The target is a Fur family transcriptional regulator from Xenophilus.

Target sequence: MTPQPASPLLERLRRAGLRPTAARLGILQVFAAAPQEALCAEEVFRRALRQGAPGSLGTVYRTVYQLEARGLLLGETAADGMARYRLTPEGPAACPPLRLRCPSSGRLLELADAPLKERLVAVARREGVDLRGMALVIAPVDEAPGLAR

Starting minibinder sequence: GERLNFALVLLRRDRGELRMRVYRLESDDPTTIWEIRNGERRPFATILERRREGDAIVLRFRARDGRLFTAVLEPQ

The two are predicted to dock like this:
């Protein structure tokens, strides 16, 4: 698996209003090489060292906080209470799968409908909602007044 | 408690047209679901039930308009 080239990560940093320091790029490259793993700061530090990136664990903590604050990383707390992070998805992978749960059987039905996904992304953008990395709960609502507000 | 984040997508057919409302929601306590918008957080719904079923978390909650929802949140 080839790591993501640095120029897309550079552009993500610029869009987020962050200068592309060696620490920020190096840490993002660690996450880009493992896009489906949630990593704690110590794991990020160990991997960054193997890649030859300069810095200390303290730098990793501060940089991870900065990147999460700007939406480049998604934070979660594992069952052991430790904070873990992963790279926020972009592009077509940013829209989570569209799934409906059958009320009678409990089975999931996945919707592979590109126009519906495009419409959802457009609505989310208009509403100021970032869907990246989110689980989706889809609920049909018939003719009733919508949720006010 | 375990922090949950999910997006609620309401689908409604209005005069043959599909309409959507999308909310970014968070639950970090046993009673309240919060809406996150533009970095601000406000109450959205009251949790009626929160339980684990296998690897999934099941929430039943009542929105402010009285409507009931069930969310099943599976690991991503």
């Amino acid at each position: 698996m080839t790591p993501q080239p640095a120029s897309p990560l550079l552009e993500r940093l610029r869009r987020a209003g962050l200068r592309p320091t060696a620490a920020r790029l190096g840490i993002l490259q660690v996450f880009a090489a493992a896009p489906q793993e949630a990593l704690c700061a110590e794991e990020v530090f160990r991997r960054a060292l193997r890649q030859g990136a300069p810095g200390s664990l303290g730098t990793v903590y501060r940089t991870v906080y900065q990147l999460e604050a700007r939406g480049l990383l998604l934070g979660e707390t594992a069952a052991d209470g430790m904070a873990r992070y992963r790279l926020t998805p972009e592009g077509p992978a940013a829209c989570p799968p569209l799934r409906l749960r059958c009320p009678s059987s409990g089975r999931l039905l996945e919707l592979a409908d590109a126009p519906l996904k495009e419409r959802l992304v457009a609505v989310a953008r208009r509403e100021g909602v970032d869907l990246r990395g989110m689980a989706l709960v889809i609920a049909p609502v018939d003719e009733a007044p919508g949720l006010a507000r | 408690g375990e922090r949950l984040n999910f997006a609620l997508v309401l689908l409604r057919r209005d005069r043959g047209e599909l309409r959507m409302r999308v909310y970014r929601l968070e639950s970090d306590d046993p009673t309240t679901i919060w809406e996150i918008r533009n970095g601000e957080r406000r109450p959205f719904a009251t949790i009626l039930e929160r339980r684990r079923e296998g690897d999934a978390i099941v929430l039943r909650f009542r929105a402010r308009d009285g409507r009931l929802f069930t969310a099943v949140l599976e690991p991503q």

All structures and binding outcomes described here are computed predictions, not measurements.

## Trial 1

R12E+R37I replaces binder Arg12, which grazes target Val141, Glu143 and Ala144, and binder Arg37, which forms a salt bridge with target Glu127. The variant is predicted to associate less readily than the starting design and is dropped. No reliable complex emerges, though the new glutamate may repel target Glu143.

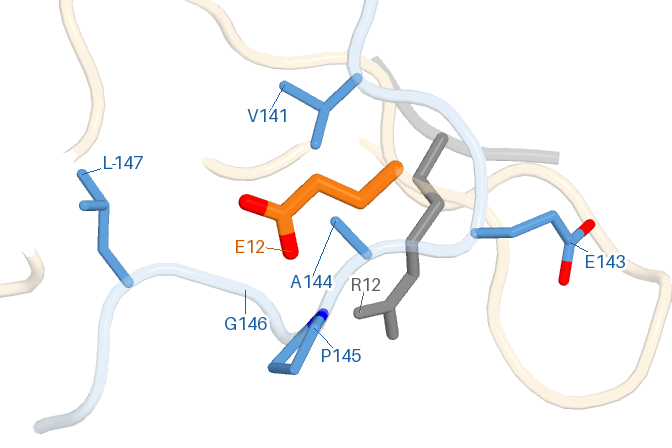
R12E overlaid on the earlier pose near target Val141 and Glu143, with the old side chain gray, the new one orange and target residues blue. Here and below, any dashes link polar atoms that lie close in one sampled model; some don't hold up in repeat predictions, and the text doesn't count them.

## Trial 2

A7L+M20H+R24S+F69K alters binder Ala7, whose backbone pairs with target Ala135 and Val137, and three side chains touching target residues including Leu120, Met134 and Leu147. It is modelled as a much weaker binder and is discarded. Its placement is uncertain; putting polar groups against hydrophobic surfaces is a plausible cost.

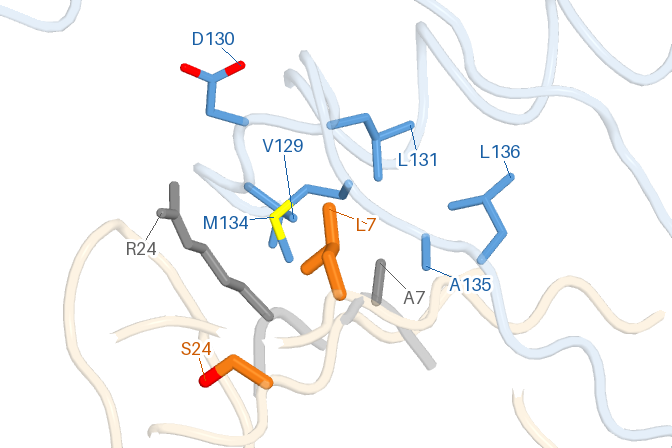
A7L and R24S overlaid on the earlier pose near target Val129 and Met134.

## Trial 3

A7P+V9I+D65K changes binder Ala7 and Val9, which hydrogen-bond to the target strand from Ala135 to Ala139, and binder Asp65, which touches target Leu147. The model indicates a weaker interface, so the starting design stays. No dependable pose results, but proline lacks an amide hydrogen and probably interrupts strand pairing.

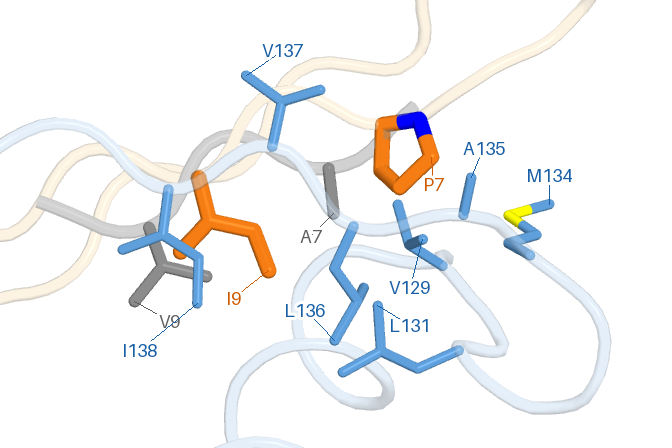
V9I and A7P beside target Ala135 through Ile138.

## Trial 4

R12Y+R19Q replaces binder Arg12, loosely touching target Val141, Glu143 and Ala144, and binder Arg19, which has no stable contact. The variant gains substantial predicted affinity and becomes the best design so far. The tyrosine rests against those three target residues and Pro145, while the glutamine only grazes target Arg119. Aromatic packing on this loop may explain the gain, although neither substitution is tested alone.

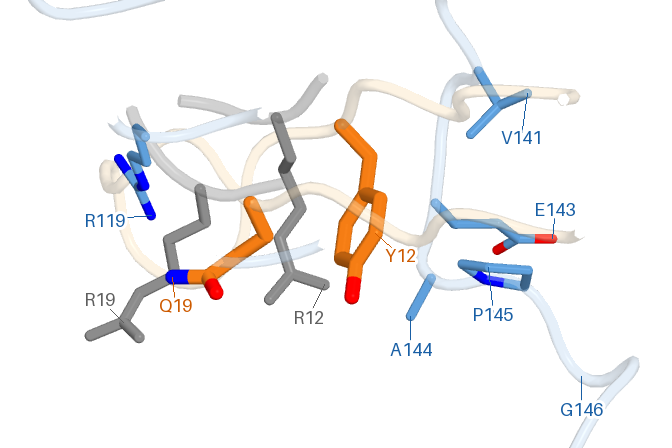
R12Y and R19Q with target Arg119, Val141 and Pro145.

## Trial 5

Q19R+M20F+E35Q+I57V changes binder Met20, which faces target helix residues Leu116, Arg119, Leu120 and Val123, and three positions with little or no contact. The set is predicted to benefit binding and is carried forward. Binder Phe20 meets the same helix residues, perhaps filling the space better, and binder Arg3 gains a backbone hydrogen bond to target Thr77. The individual contributions are unresolved.

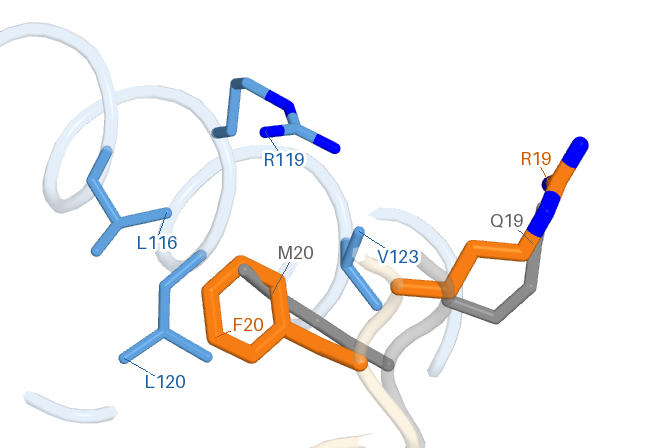
M20F and Q19R beside target Leu116, Arg119, Leu120 and Val123.

## Trial 6

G1M+F6L+V22N alters the binder's loosely engaged first residue, its Phe6 on target Ala135 and Val137, and its Val22 on target Ala124 and Val129. The variant is expected to associate far less readily than the best design so far and is dropped. It cannot be placed reliably; burying a polar asparagine in a hydrophobic patch may contribute.

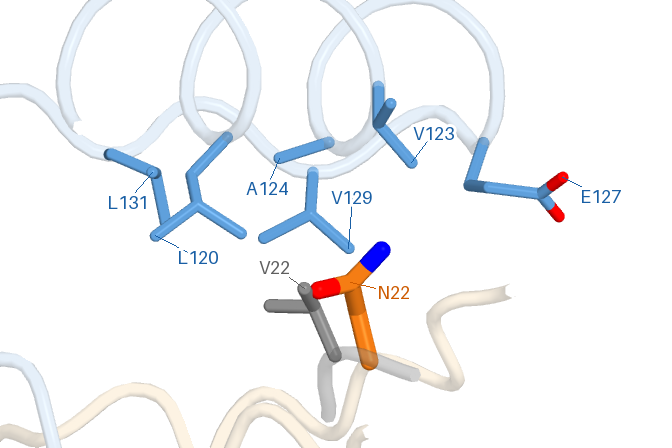
V22N near target Ala124, Val129 and Leu131.

## Trial 7

R37Q+R67S+T70I replaces binder Arg37 and Arg67, salt-bridged to target Glu127 and Glu143 respectively, and binder Thr70, which grazes target Val137. It is modelled as a stronger binder and becomes the best design so far. The new residues make little or no contact, while binder Leu11 regains packing against target Ile138. The contacts do not readily explain the gain, but both salt bridges appear dispensable.

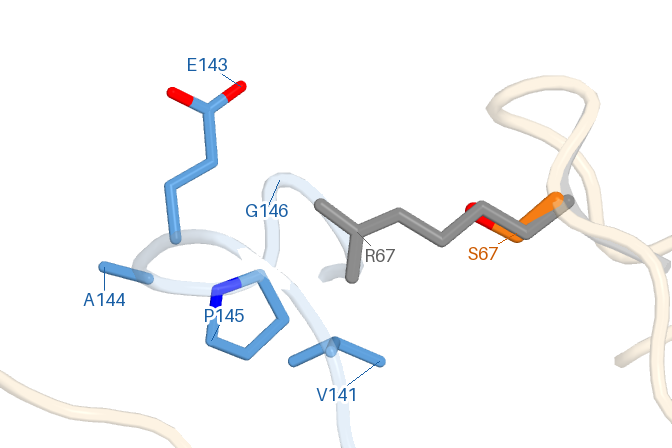
R67S near target Val141, Glu143 and Ala144.

## Trial 8

V22L+F44M changes binder Val22, against target Ala124 and Val129, and binder Phe44, against target Leu147. The model indicates a greatly weakened interface, and the pair is discarded. Both positions keep their partners, but the binder's N-terminus loses contact with target Glu68, Thr77 and Ala78. The larger leucine may disturb how the binder sits.

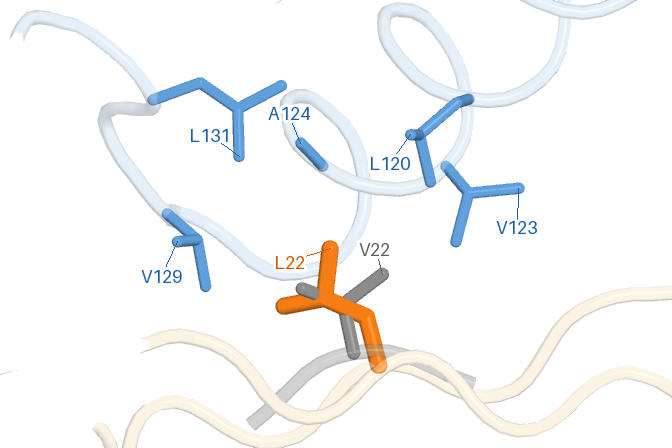
V22L among target Leu120, Ala124 and Val129.

## Trial 9

V22L+D65S combines the same valine replacement with a change at binder Asp65, a loop residue touching target Leu147. Predicted affinity falls sharply, and the variant is dropped. The leucine only brushes target Leu120, Val123 and Leu131, the serine has no stable partner, and the same N-terminal contacts disappear. Two losses sharing V22L suggest that leucine fits poorly, without isolating it.

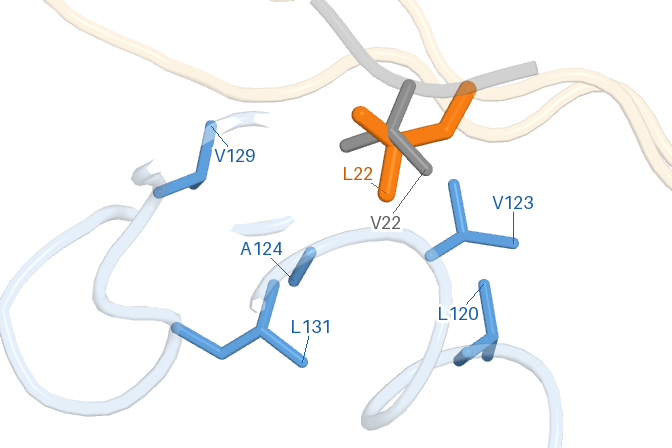
V22L near target Leu120, Val123 and Leu131.

## Trial 10

L11F+R42S replaces binder Leu11, a strand-pairing residue against target Ile138, and binder Arg42, which hydrogen-bonds to the backbone of target Arg149. The pair is predicted to harm binding greatly and is not kept. The phenylalanine preserves pairing and also reaches target Leu100 and Pro140, but the serine loses the hydrogen bond, and binder Arg21 loses contacts with target Leu147 and Arg149. These losses may outweigh the extra packing.

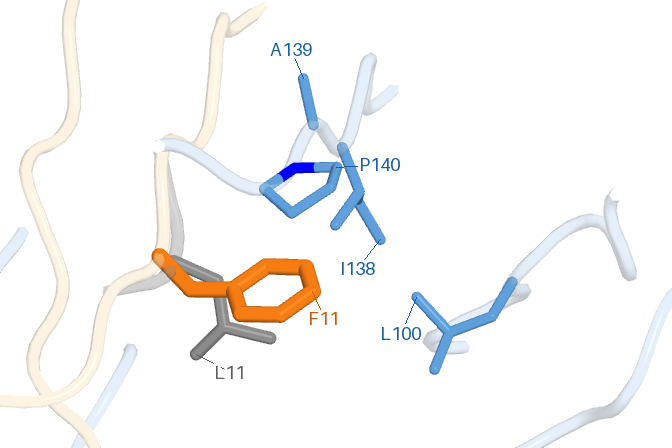
L11F beside target Leu100, Ile138 and Pro140.

## Trial 11

L11Y+Y12I changes binder Leu11, on target Ile138, and binder Tyr12, on the target loop from Val141 to Pro145. It is modelled as a much weaker binder and is discarded. The new tyrosine reaches target Arg107 and Leu109, whereas the isoleucine retains only target Val141. Reduced loop coverage and excess bulk at binder position 11 are both possible causes.

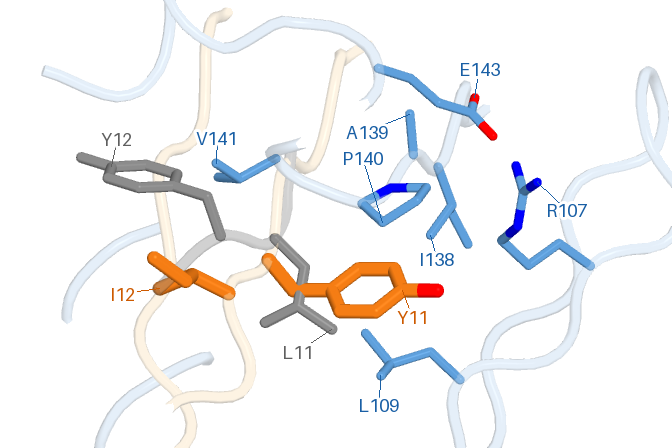
L11Y and Y12I with target Arg107, Leu109, Ile138 and Val141.

## Trial 12

N5M+L18A alters binder Asn5, lightly touching target Gly75, Met134 and Ala135, and binder Leu18, against target Leu116. The model indicates a much weaker interface, so neither is kept. The alanine retains a backbone hydrogen bond to target Arg119 but no longer reaches target Leu116, while the methionine only grazes target Ala135. Lost hydrophobic cover on the helix probably contributes.

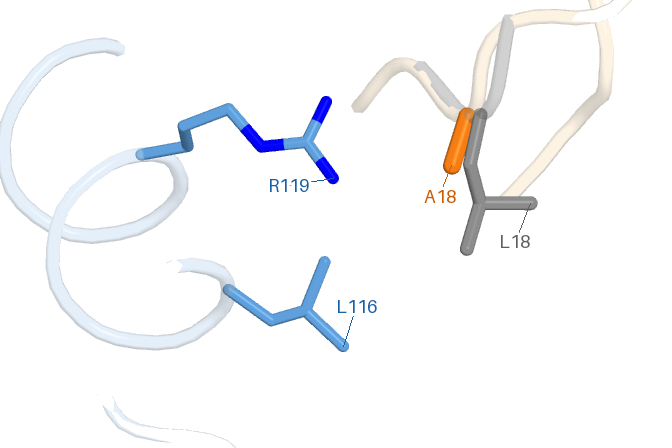
L18A near target Leu116 and Arg119.

## Trial 13

G1R+L10V+E17A+F20P changes two peripheral binder residues, along with its Leu10 on target Val141 and Pro145 and its Phe20 on the target helix. The variant loses much of its predicted affinity and is dropped. No reliable complex emerges. Proline removes the aromatic ring and may also distort the binder's second strand.

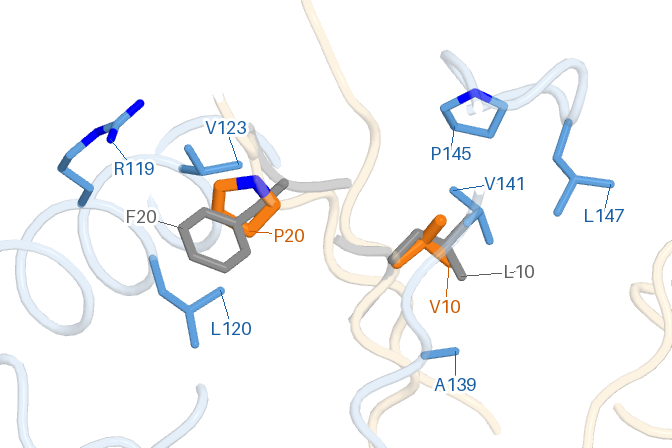
F20P and L10V overlaid on the earlier pose near target Leu120, Val123, Val141 and Pro145.

## Trial 14

Y12P+Y23R replaces binder Tyr12, on the target loop around Ala144, and binder Tyr23, on target Leu147. The pair is computed to be very harmful to binding and is discarded. The pose is uncertain, but losing both rings plausibly leaves the target's C-terminal tail with little to rest on.

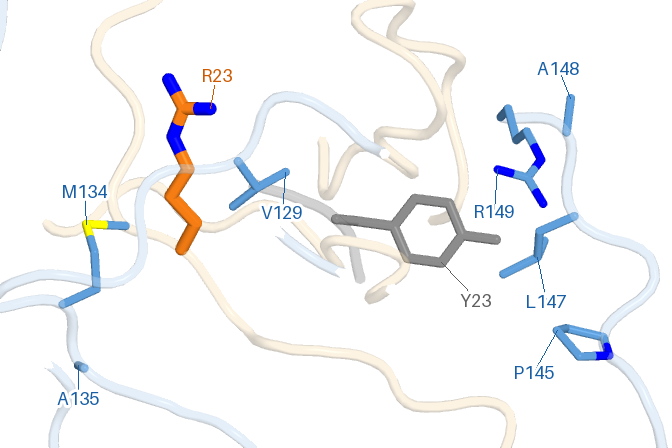
Y23R overlaid on the earlier pose near target Leu147 and Arg149.

## Trial 15

Y12L+A71V changes binder Tyr12, on that same loop, and binder Ala71, against target Val137. The variant is predicted to associate less readily than the best design so far and is not kept. The valine maintains its contact, and the leucine covers target Val141, Glu143 and Ala144 but misses Pro145. Aromatic rings often stack favorably on proline, which may explain the difference.

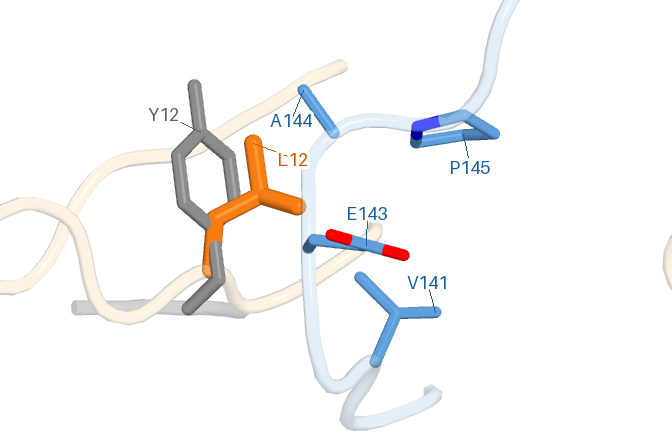
Y12L beside target Val141, Glu143, Ala144 and Pro145.

## Trial 16

E2K+R21A+Q35E+R42M alters binder Glu2, on target Ala78, and three residues near target Arg149. Of these, binder Arg21 and Arg42 hydrogen-bond to the backbone of the target's tail. The variant is modelled as a far weaker binder and is dropped. It has no dependable pose; removing both arginines may release the tail.

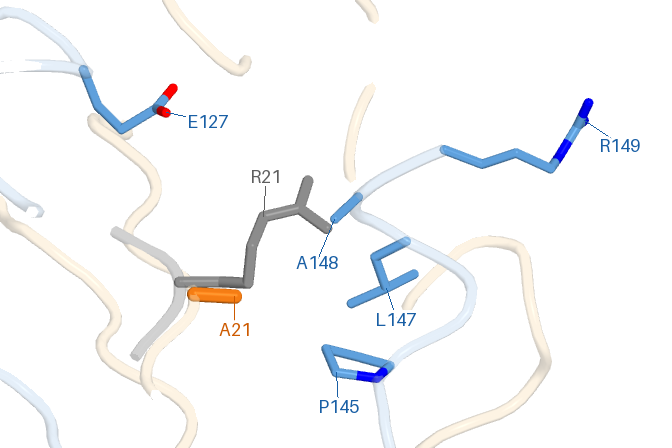
R21A near target Pro145, Leu147 and Arg149.

## Trial 17

R3E+A63I changes binder Arg3, which forms a salt bridge with target Glu68 and pairs with target Thr77, and binder Ala63, on target Leu147. The model indicates a weakened interface, and the pair is discarded. The isoleucine keeps its partner, but the glutamate makes no stable contact, possibly because target Glu68 repels it.

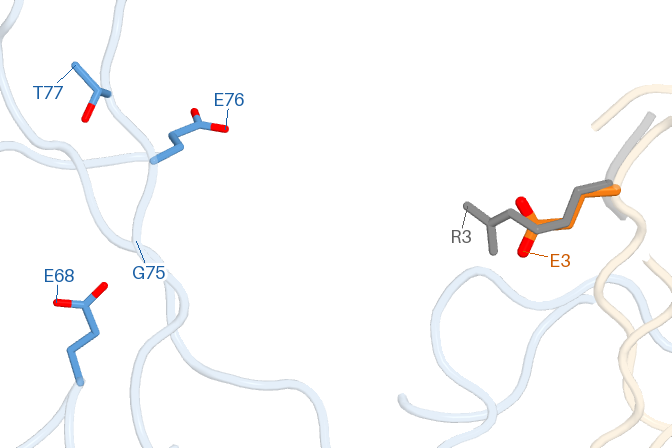
R3E near target Glu68 and Thr77.

## Trial 18

A7V+Q76W replaces binder Ala7, which contributes backbone hydrogen bonds to target Ala135 and Val137, and the binder's terminal Gln76, which brushes target Glu76, Arg86 and Gly133. The variant gains predicted affinity and becomes the best design so far. The valine preserves pairing and adds packing against target Val129, Leu131, Met134 and Leu136. The tryptophan lies across target Ala38, Leu74 to Glu76 and Arg84 to Arg86, hydrogen-bonding to target Glu76. Either or both may help by burying more surface.

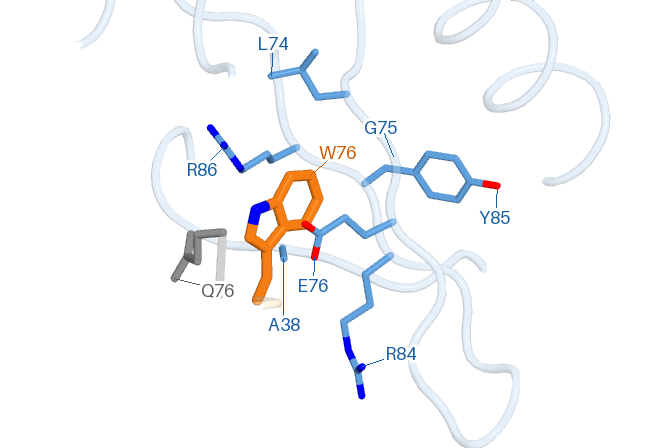
Q76W with target Ala38, Leu74, Glu76, Arg84 and Arg86.

## Trial 19

Y12I+A63R+R64M+P75G changes binder Tyr12 on the target's tail, binder Ala63 and Arg64 near target Leu147, and binder Pro75, which grazes target Glu76. The set is predicted to harm binding greatly and is dropped. The pose shifts, the isoleucine keeps only target Val141, and binder positions 63 and 64 disengage. A new hydrogen bond from the glycine backbone to target Arg70 apparently cannot offset the looser hold on the tail.

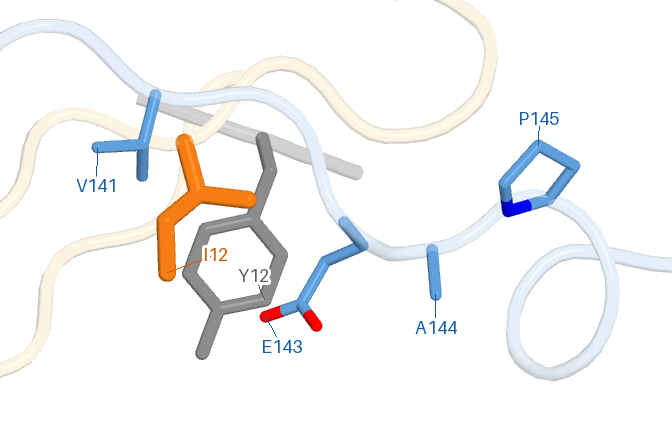
Y12I near target Val141, Glu143, Ala144 and Pro145.

## Final design

The overall best design comes from trial 18 and carries A7V+R12Y+M20F+E35Q+R37Q+I57V+R67S+T70I+Q76W. It is predicted to bind far better than the starting design, with a confidently modelled interface.

Final sequence: GERLNFVLVLLYRDRGELRFRVYRLESDDPTTIWQIQNGERRPFATILERRREGDAVVLRFRARDGSLFIAVLEPW

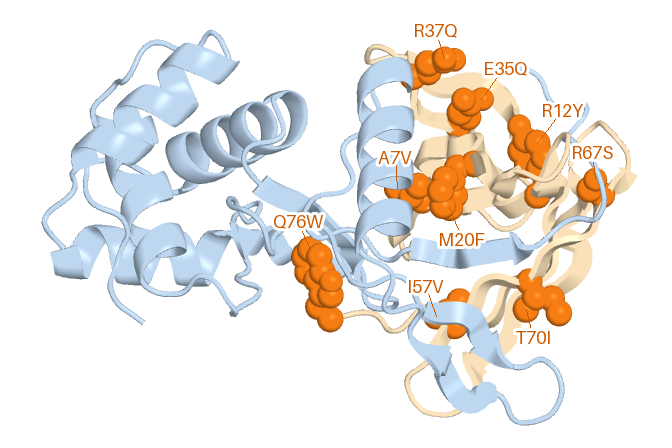
The whole final complex, with the target pale blue, the binder pale orange and side chains that differ from the start as orange spheres.

## What the predictions favor

The predictions favor a binder strand whose positions 7, 9 and 11 pair with the target backbone from Ala135 to Val141, carrying aliphatic side chains such as valine, valine and leucine. Against the target helix from Leu116 to Glu127, they favor binder Leu18, Phe20 and a compact Val22.

The target's tail is best served by an aromatic residue at binder position 12, with binder Tyr23 and Phe44 against target Leu147 and binder Arg21 and Arg42 nearby. At the binder's ends, Arg3 complements target Glu68, and Trp76 covers the target strands around Glu76 and Arg84.

Changes to avoid in the binder include proline in the interface strands, polar residues at 20 or 22, leucine at 22, aromatic bulk at 11, a shortened side chain at 18 and negative charge at 3 or 12. Because every trial combines substitutions, these preferences remain inferences.